Scientist: The starting design is a 63-residue minibinder against a bacterial PhnA protein N-terminal proteobacterial domain-containing protein.

Target: MAKGREKHQARLDAIGLLGKDLARRADKKCELCEGKGDLRPYDTAPDEEPSLDTIALFCADCRARLDGRDDPPETLRFLEIAIWNEHPPVQSSARTLIRRVDAPWARAALDML

Starting binder: SVPELREEHRKAPYSAWKLIYDMRMEVLKNGGDQELLELIEKLSEKVVEPTKIIKAIIDKLEQ

Predicted structure:
């Protein structure tokens, strides 16, 4: 068995096989903000087997936000919804993002959890 | 059961917050009337408090 390269490609292939089910669950929109720009599967749990409980469909902006881009809090109000999403990869990603937001509305949202 | 109450709490706020968000976006699209935005924020406060009370009750029951 080839080493990390083949294992990495197998993981990408497994994620790719979820694409139809992800698009259907997501209604072809970003599962965090409902935006439509450059939707791609996002792997929220790289140490777990890829599934609809670990993979979500996110737009370029939300992927960048998760990867560390610091956006103005007023552009992030969709997180007030997303922290209650029923799908684990979306809910956990939203909660990760909202903990970084320095704004009264984000603090109020966190107090509800 | 207490686990069922926790699961309902986990899900219940979603639709309320979606409605609040959608209303805010609609107001902003239509010129951003400040009085309407203030009403929406007041509505948000009225959702926060019951949610916190429900959480506190469930937390106590889980002890």
């Amino acid at each position: 068995m080839a080493k990390g390269r083949e294992k990495h490609q197998a993981r990408l292939d497994a994620i790719g096989l979820l694409g139809k089910d992800l698009a259907r669950r997501a209604d072809k929109k970003c599962e965090l903000c409902e935006g439509k720009g450059d939707l791609r599967p996002y792997d929220t749990a790289p140490d777990e087997e890829p599934s609809l409980d670990t993979i979500a469909l996110f737009c370029a902006d939300c992927r960048a936000r998760l990867d560390g881009r610091d956006d103005p809090p007023e552009t992030l109000r969709f997180l007030e919804i997303a922290i209650w999403n029923e799908h684990p990869p979306v809910q956990s990603s939203a909660r990760t993002l909202i903990r970084r937001v320095d704004a009264p509305w984000a603090r109020a949202a966190l107090d509800m959890l | 059961s207490v686990p069922e109450l926790r699961e309902e709490h986990r899900k219940a706020p979603y639709s309320a917050w979606k409605l609040i968000y959608d209303m805010r976006m609609e107001v902003l699209k239509n010129g951003g009337d400040q009085e309407l935005l203030e009403l929406i924020e007041k509505l948000s406060e009225k959702v926060v408090e019951p949610t916190k009370i429900i959480k506190a009750i469930i937390d106590k029951l889980e002890q």

How does it sit?

Colleague: It uses two helices. On the first, binder P13, Y14, W17 and Y21 cover a patch around target F78, I81 and W84. On the second, binder V48, T51, K52 and K55 gather around target M112 and L113. Salt bridges join binder K18, R24 and E41 to target E34, E80 and R77, respectively. These structures are computed, and every verdict on binding is a prediction from a modelled interface, not a measurement.

Scientist: The first candidate is E41→R, on the second helix, replacing the glutamate paired with target R77. What happens?

Colleague: It is predicted to be strongly deleterious. The binder has no reliable placement, probably because an attraction becomes a repulsion between two arginines. The starting design remains the parent, the best design so far.

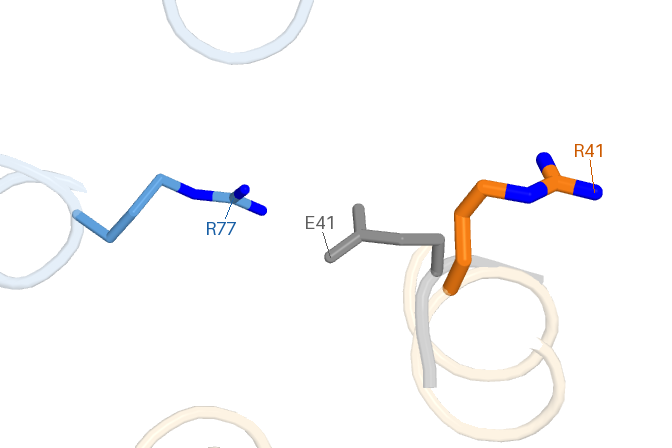
E41→R beside target R77, with the old side chain gray, the new one orange and the target blue. In every panel, a dashed line is a polar contact in that particular model; a bond that most other predictions lack is treated as absent in the text.

Scientist: What about Y21→V, where the tyrosine rests against target R77, F78 and I81?

Colleague: The prediction is strongly deleterious, with no dependable arrangement of the complex. Valine is probably too short to cover what the ring covers, and its branching suits a helix poorly.

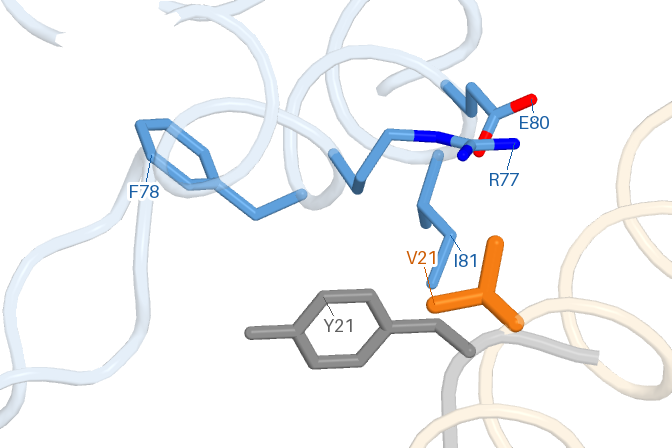
Y21→V with target R77, F78, E80 and I81.

Scientist: Binder K52 lies along target D111 and M112. How does K52→H fare?

Colleague: That too is predicted to be strongly deleterious, and where the binder sits becomes uncertain. A short, mostly neutral ring may be a poor substitute for a flexible, positive chain beside an aspartate.

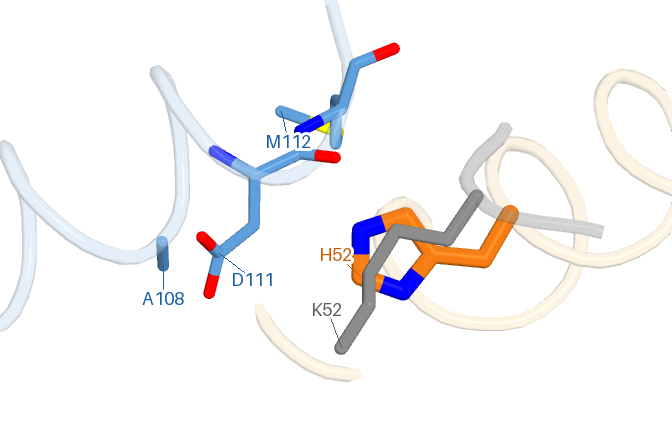
K52→H with target A108, D111 and M112.

Scientist: And K52→M, against those same two target residues?

Colleague: It is predicted to be deleterious, though less so than histidine. Methionine keeps both contacts, while binder W17 loses touch with target W84. A flexible chain seems to do part of lysine's job, and the charge may supply the rest.

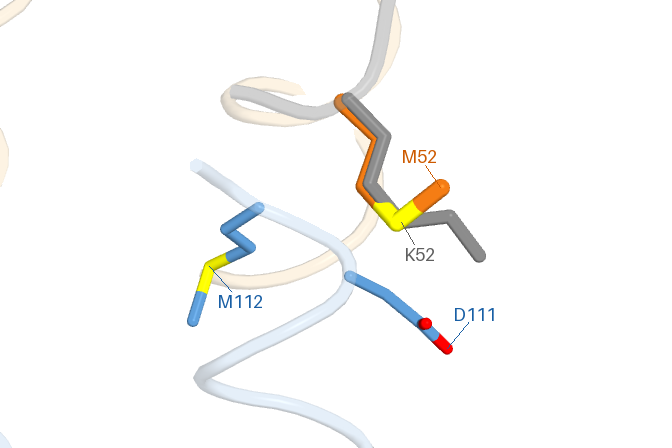
K52→M with target D111 and M112.

Scientist: On the first helix, binder H9 hydrogen-bonds to the backbone of target M112. What does H9→K do?

Colleague: This mutation is predicted to be strongly beneficial, and the candidate becomes the parent. Lysine keeps the hydrogen bond. Binder R10 now bonds to the backbone of target W84 and leans against target W84 and E86, although binder W17 loses its contact with that tryptophan. Lysine's reach may let the helix settle so that its neighbour can engage.

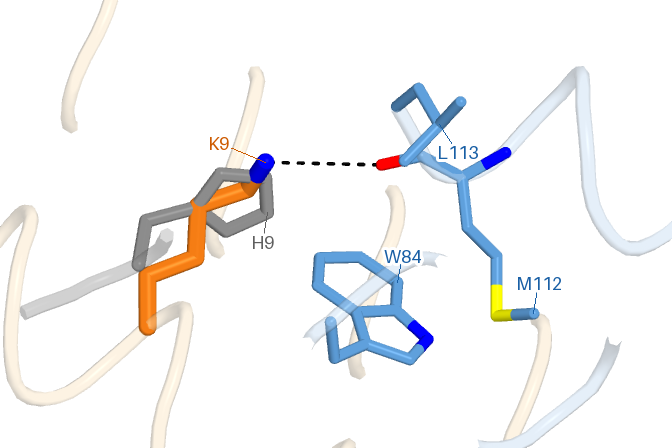
H9→K with target W84, M112 and L113.

Scientist: Binder R24 pairs with target E80 but sits near the like charge of target R77. What about R24→W?

Colleague: A strongly deleterious effect is predicted, and no trustworthy docking emerges. Losing the salt bridge and adding bulk probably outweigh any relief from repulsion.

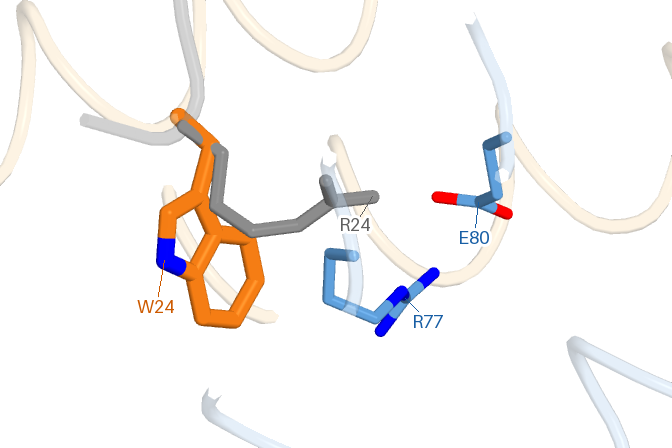
R24→W, laid onto the earlier design's pose, with target R77 and E80.

Scientist: How does E41→D do, shortening the binder's partner for target R77?

Colleague: It is predicted to be strongly deleterious. Aspartate makes no lasting target contact, and binder K9 and R10 lose their backbone hydrogen bonds. Binder W17 and K55 pick up target W84, but binder E7 approaches the like charge of target E86. The bridge apparently needs glutamate's length as well as its charge.

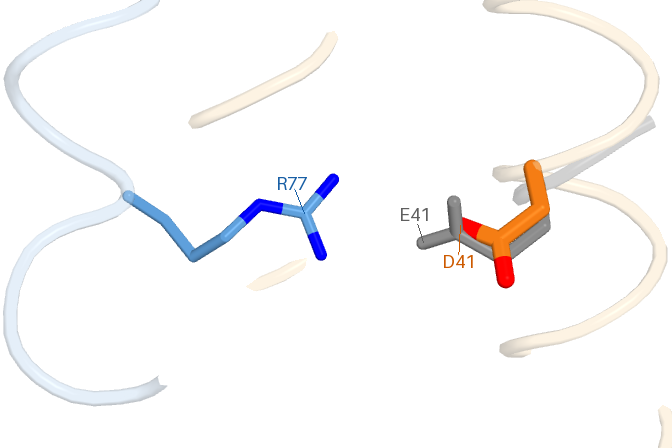
E41→D with target R77.

Scientist: In the parent, W17 touches target E80, I81 and M112. What comes of W17→F?

Colleague: The prediction is beneficial, so it joins H9→K in the parent. Phenylalanine keeps those contacts, and binder V48 now reaches target A108. The smaller ring may let the second helix sit closer.

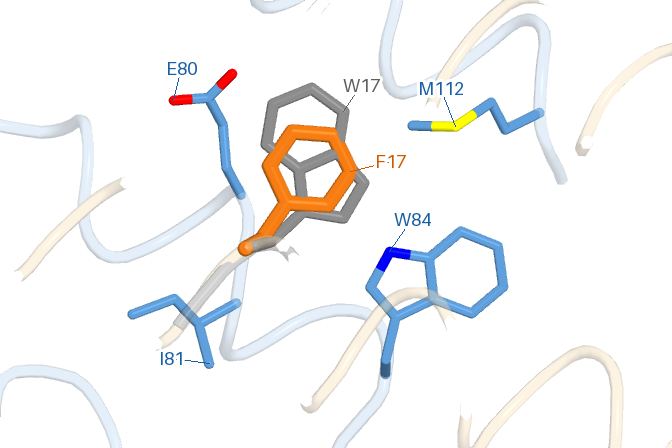
W17→F with target E80, I81, W84 and M112.

Scientist: Binder Y14 lies against target I81, W84 and N85. And Y14→W?

Colleague: That is predicted to be strongly deleterious. Without a credible placement there are no contacts to read, but the larger double ring may not fit beside target W84.

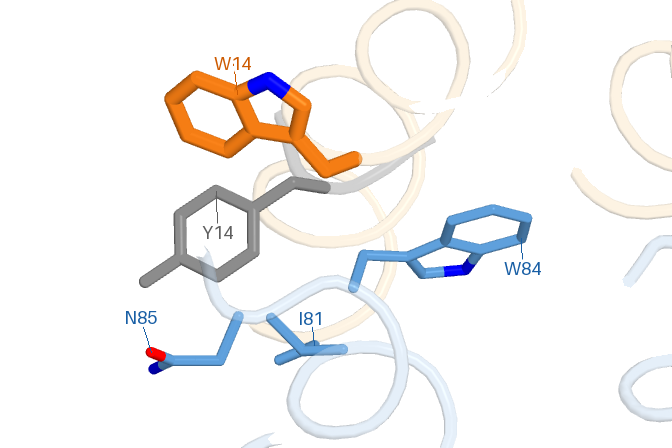
Y14→W with target I81, W84 and N85.

Scientist: What about T51→W, on the second helix, where the threonine touches target M112?

Colleague: Here the prediction is strongly deleterious. Tryptophan still touches target M112, but binder F17 loses target I81, and binder K18 loses its bridge to target E34. Binder K52 leaves target M112 and forms a salt bridge with target D111. The bulk seems to disturb both helices.

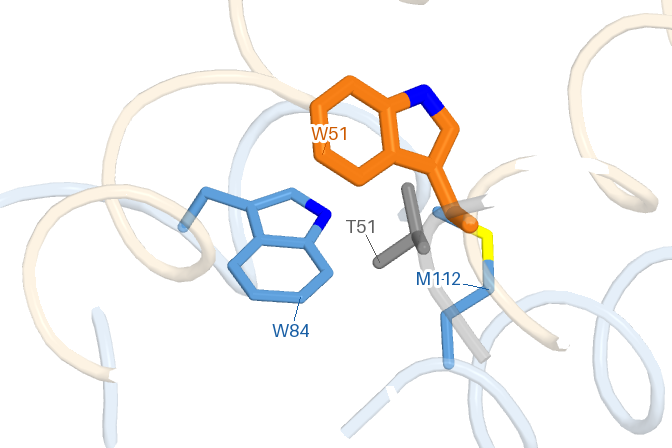
T51→W with target W84 and M112.

Scientist: Binder P13 sits against target W84. How does P13→W turn out?

Colleague: It is predicted to be deleterious. The new ring and binder K9 both touch target W84, and binder K52 bridges to target D111. However, binder V48 and K52 come off target M112, and V48 also loses target A108. A large residue here may lever the second helix away.

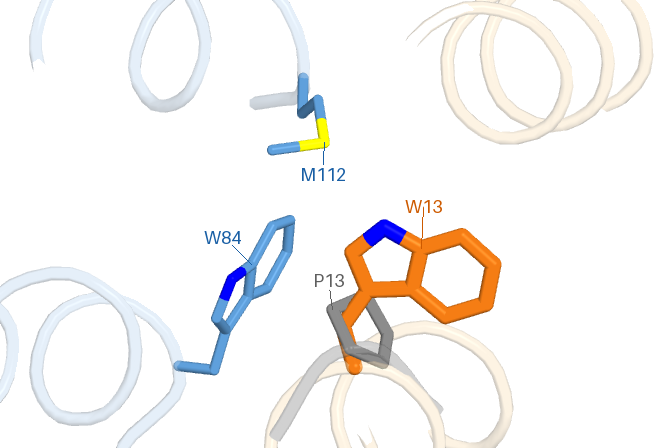
P13→W with target W84 and M112.

Scientist: And R24→K, at the binder arginine that bridges to target E80 near target R77?

Colleague: Although the charge is kept, it is predicted to be strongly deleterious, with no convincing bound arrangement. Taken with the tryptophan result, this suggests a need for arginine's reach and its flat, hydrogen-bonding end group.

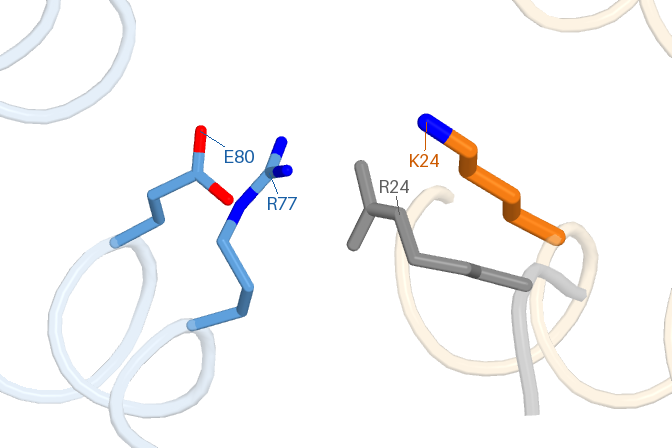
R24→K with target R77 and E80.

Scientist: The next candidate combines K52→R and K55→N. The first lysine touches target D111 and M112, the second target L113. What is the verdict?

Colleague: Together they are predicted to be deleterious. Binder R52 only grazes target D111. Binder N55 hydrogen-bonds to the backbone of target M112, while binder K9 loses its bond there and binder V48 loses target A108. The new bond may not repay those losses, but neither mutation can be blamed alone.

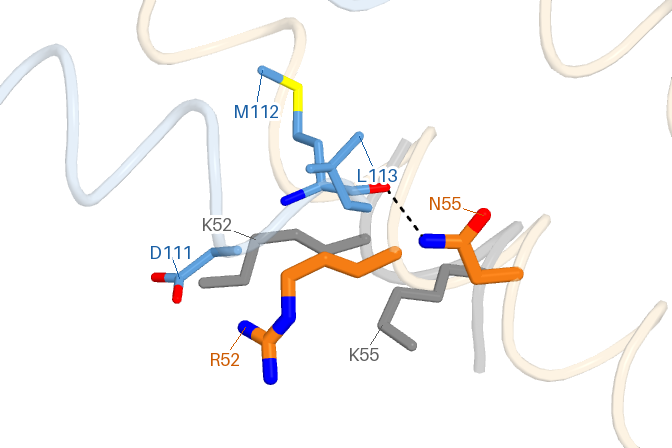
K52→R and K55→N with target D111, M112 and L113.

Scientist: What about P13→T with Y14→K? The proline touches target W84, and the tyrosine target I81, W84 and N85.

Colleague: The pair is predicted to be beneficial, and both enter the parent. Binder T13 meets target W84 and M112, while binder K14 lies along target I81 and W84 and forms a salt bridge with target E86. Binder F17 loses target I81, and binder K18 its bridge to target E34. Lysine's mix of hydrocarbon stem and charged tip may suit this spot, though the credit cannot be split between the mutations.

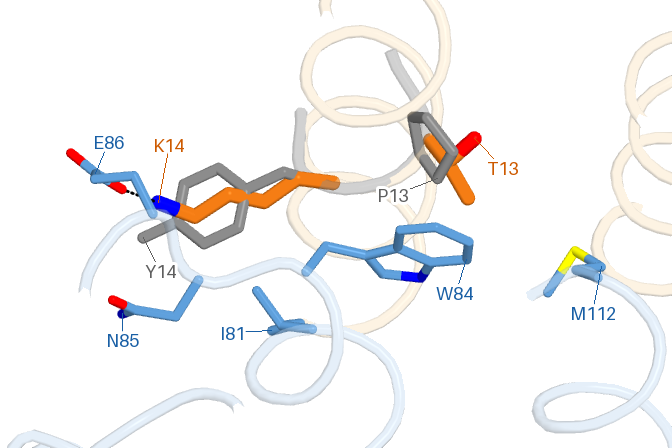
P13→T and Y14→K with target I81, W84, N85, E86 and M112.

Scientist: Binder K55 now rests on target L113 and hydrogen-bonds to its backbone. What does K55→I do?

Colleague: A deleterious effect is predicted. Isoleucine touches target M112 instead, binder T13 and K52 lose that methionine, and binder V48 loses target A108. The branched side chain cannot make the hydrogen bond and may displace its neighbours.

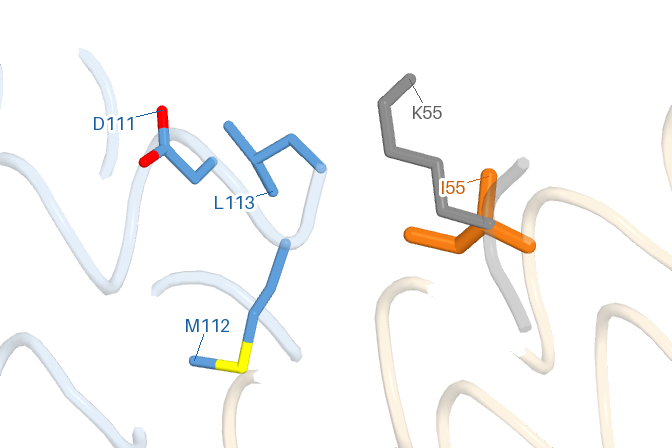
K55→I with target D111, M112 and L113.

Scientist: And D22→A, at a first-helix position with no persistent target contact?

Colleague: It is predicted to be neutral, so the parent stays. Alanine does not engage the target either, which probably explains the result, although binder K18 loses a contact with target I81.

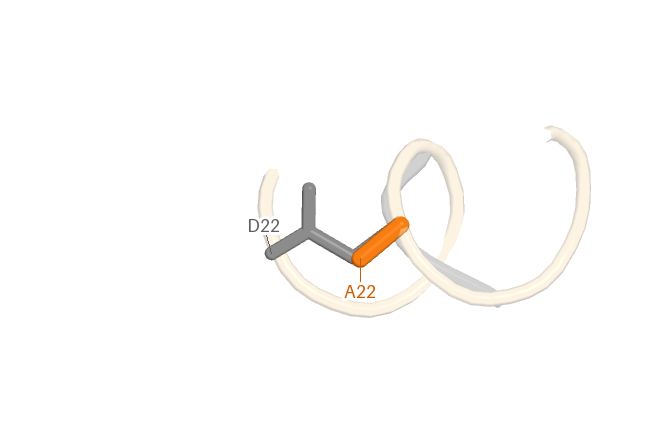
D22→A, with no target residue close enough to be drawn.

Scientist: Which design comes out best overall?

Colleague: The one carrying H9→K, P13→T, Y14→K and W17→F. Its interface is confidently modelled, and it is predicted to bind far better than the start.

Final binder: SVPELREEKRKATKSAFKLIYDMRMEVLKNGGDQELLELIEKLSEKVVEPTKIIKAIIDKLEQ

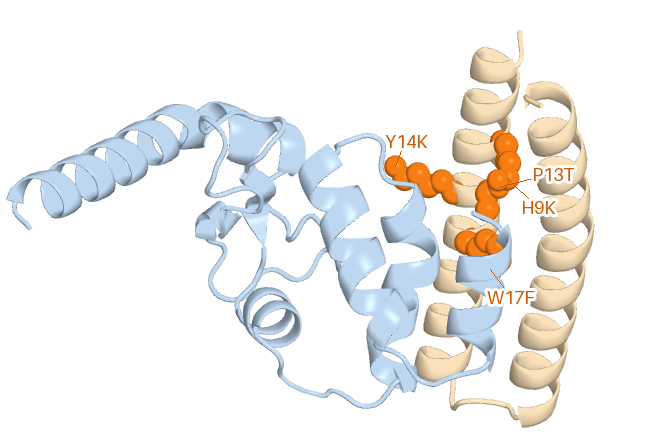
The whole final complex, with the target pale blue, the binder pale orange and the side chains that differ from the start as orange spheres.

Scientist: So what does this target want from a binder?

Colleague: The predictions favor a snug hydrophobic centre bordered by charged side chains of particular lengths. In the centre, that means binder Y21 over target R77, F78 and I81, phenylalanine at binder position 17, and compact binder residues, T13, V48 and T51, around target M112.

At one edge, they favor binder E41 and R24 opposite target R77 and E80. Elsewhere they favor long, positive side chains: binder K9, R10 and K55 bonding to the target's backbone, binder K52 along target D111 and M112, and binder K14, assessed only alongside T13, reaching target E86.

They argue against tryptophan at binder positions 13, 14, 24 and 51, against shrinking Y21 to valine, and against the replacements tried for K52 and K55. Even mutations that keep the charge at binder R24 or E41 are predicted to be very costly, so reach and shape appear to matter along with sign.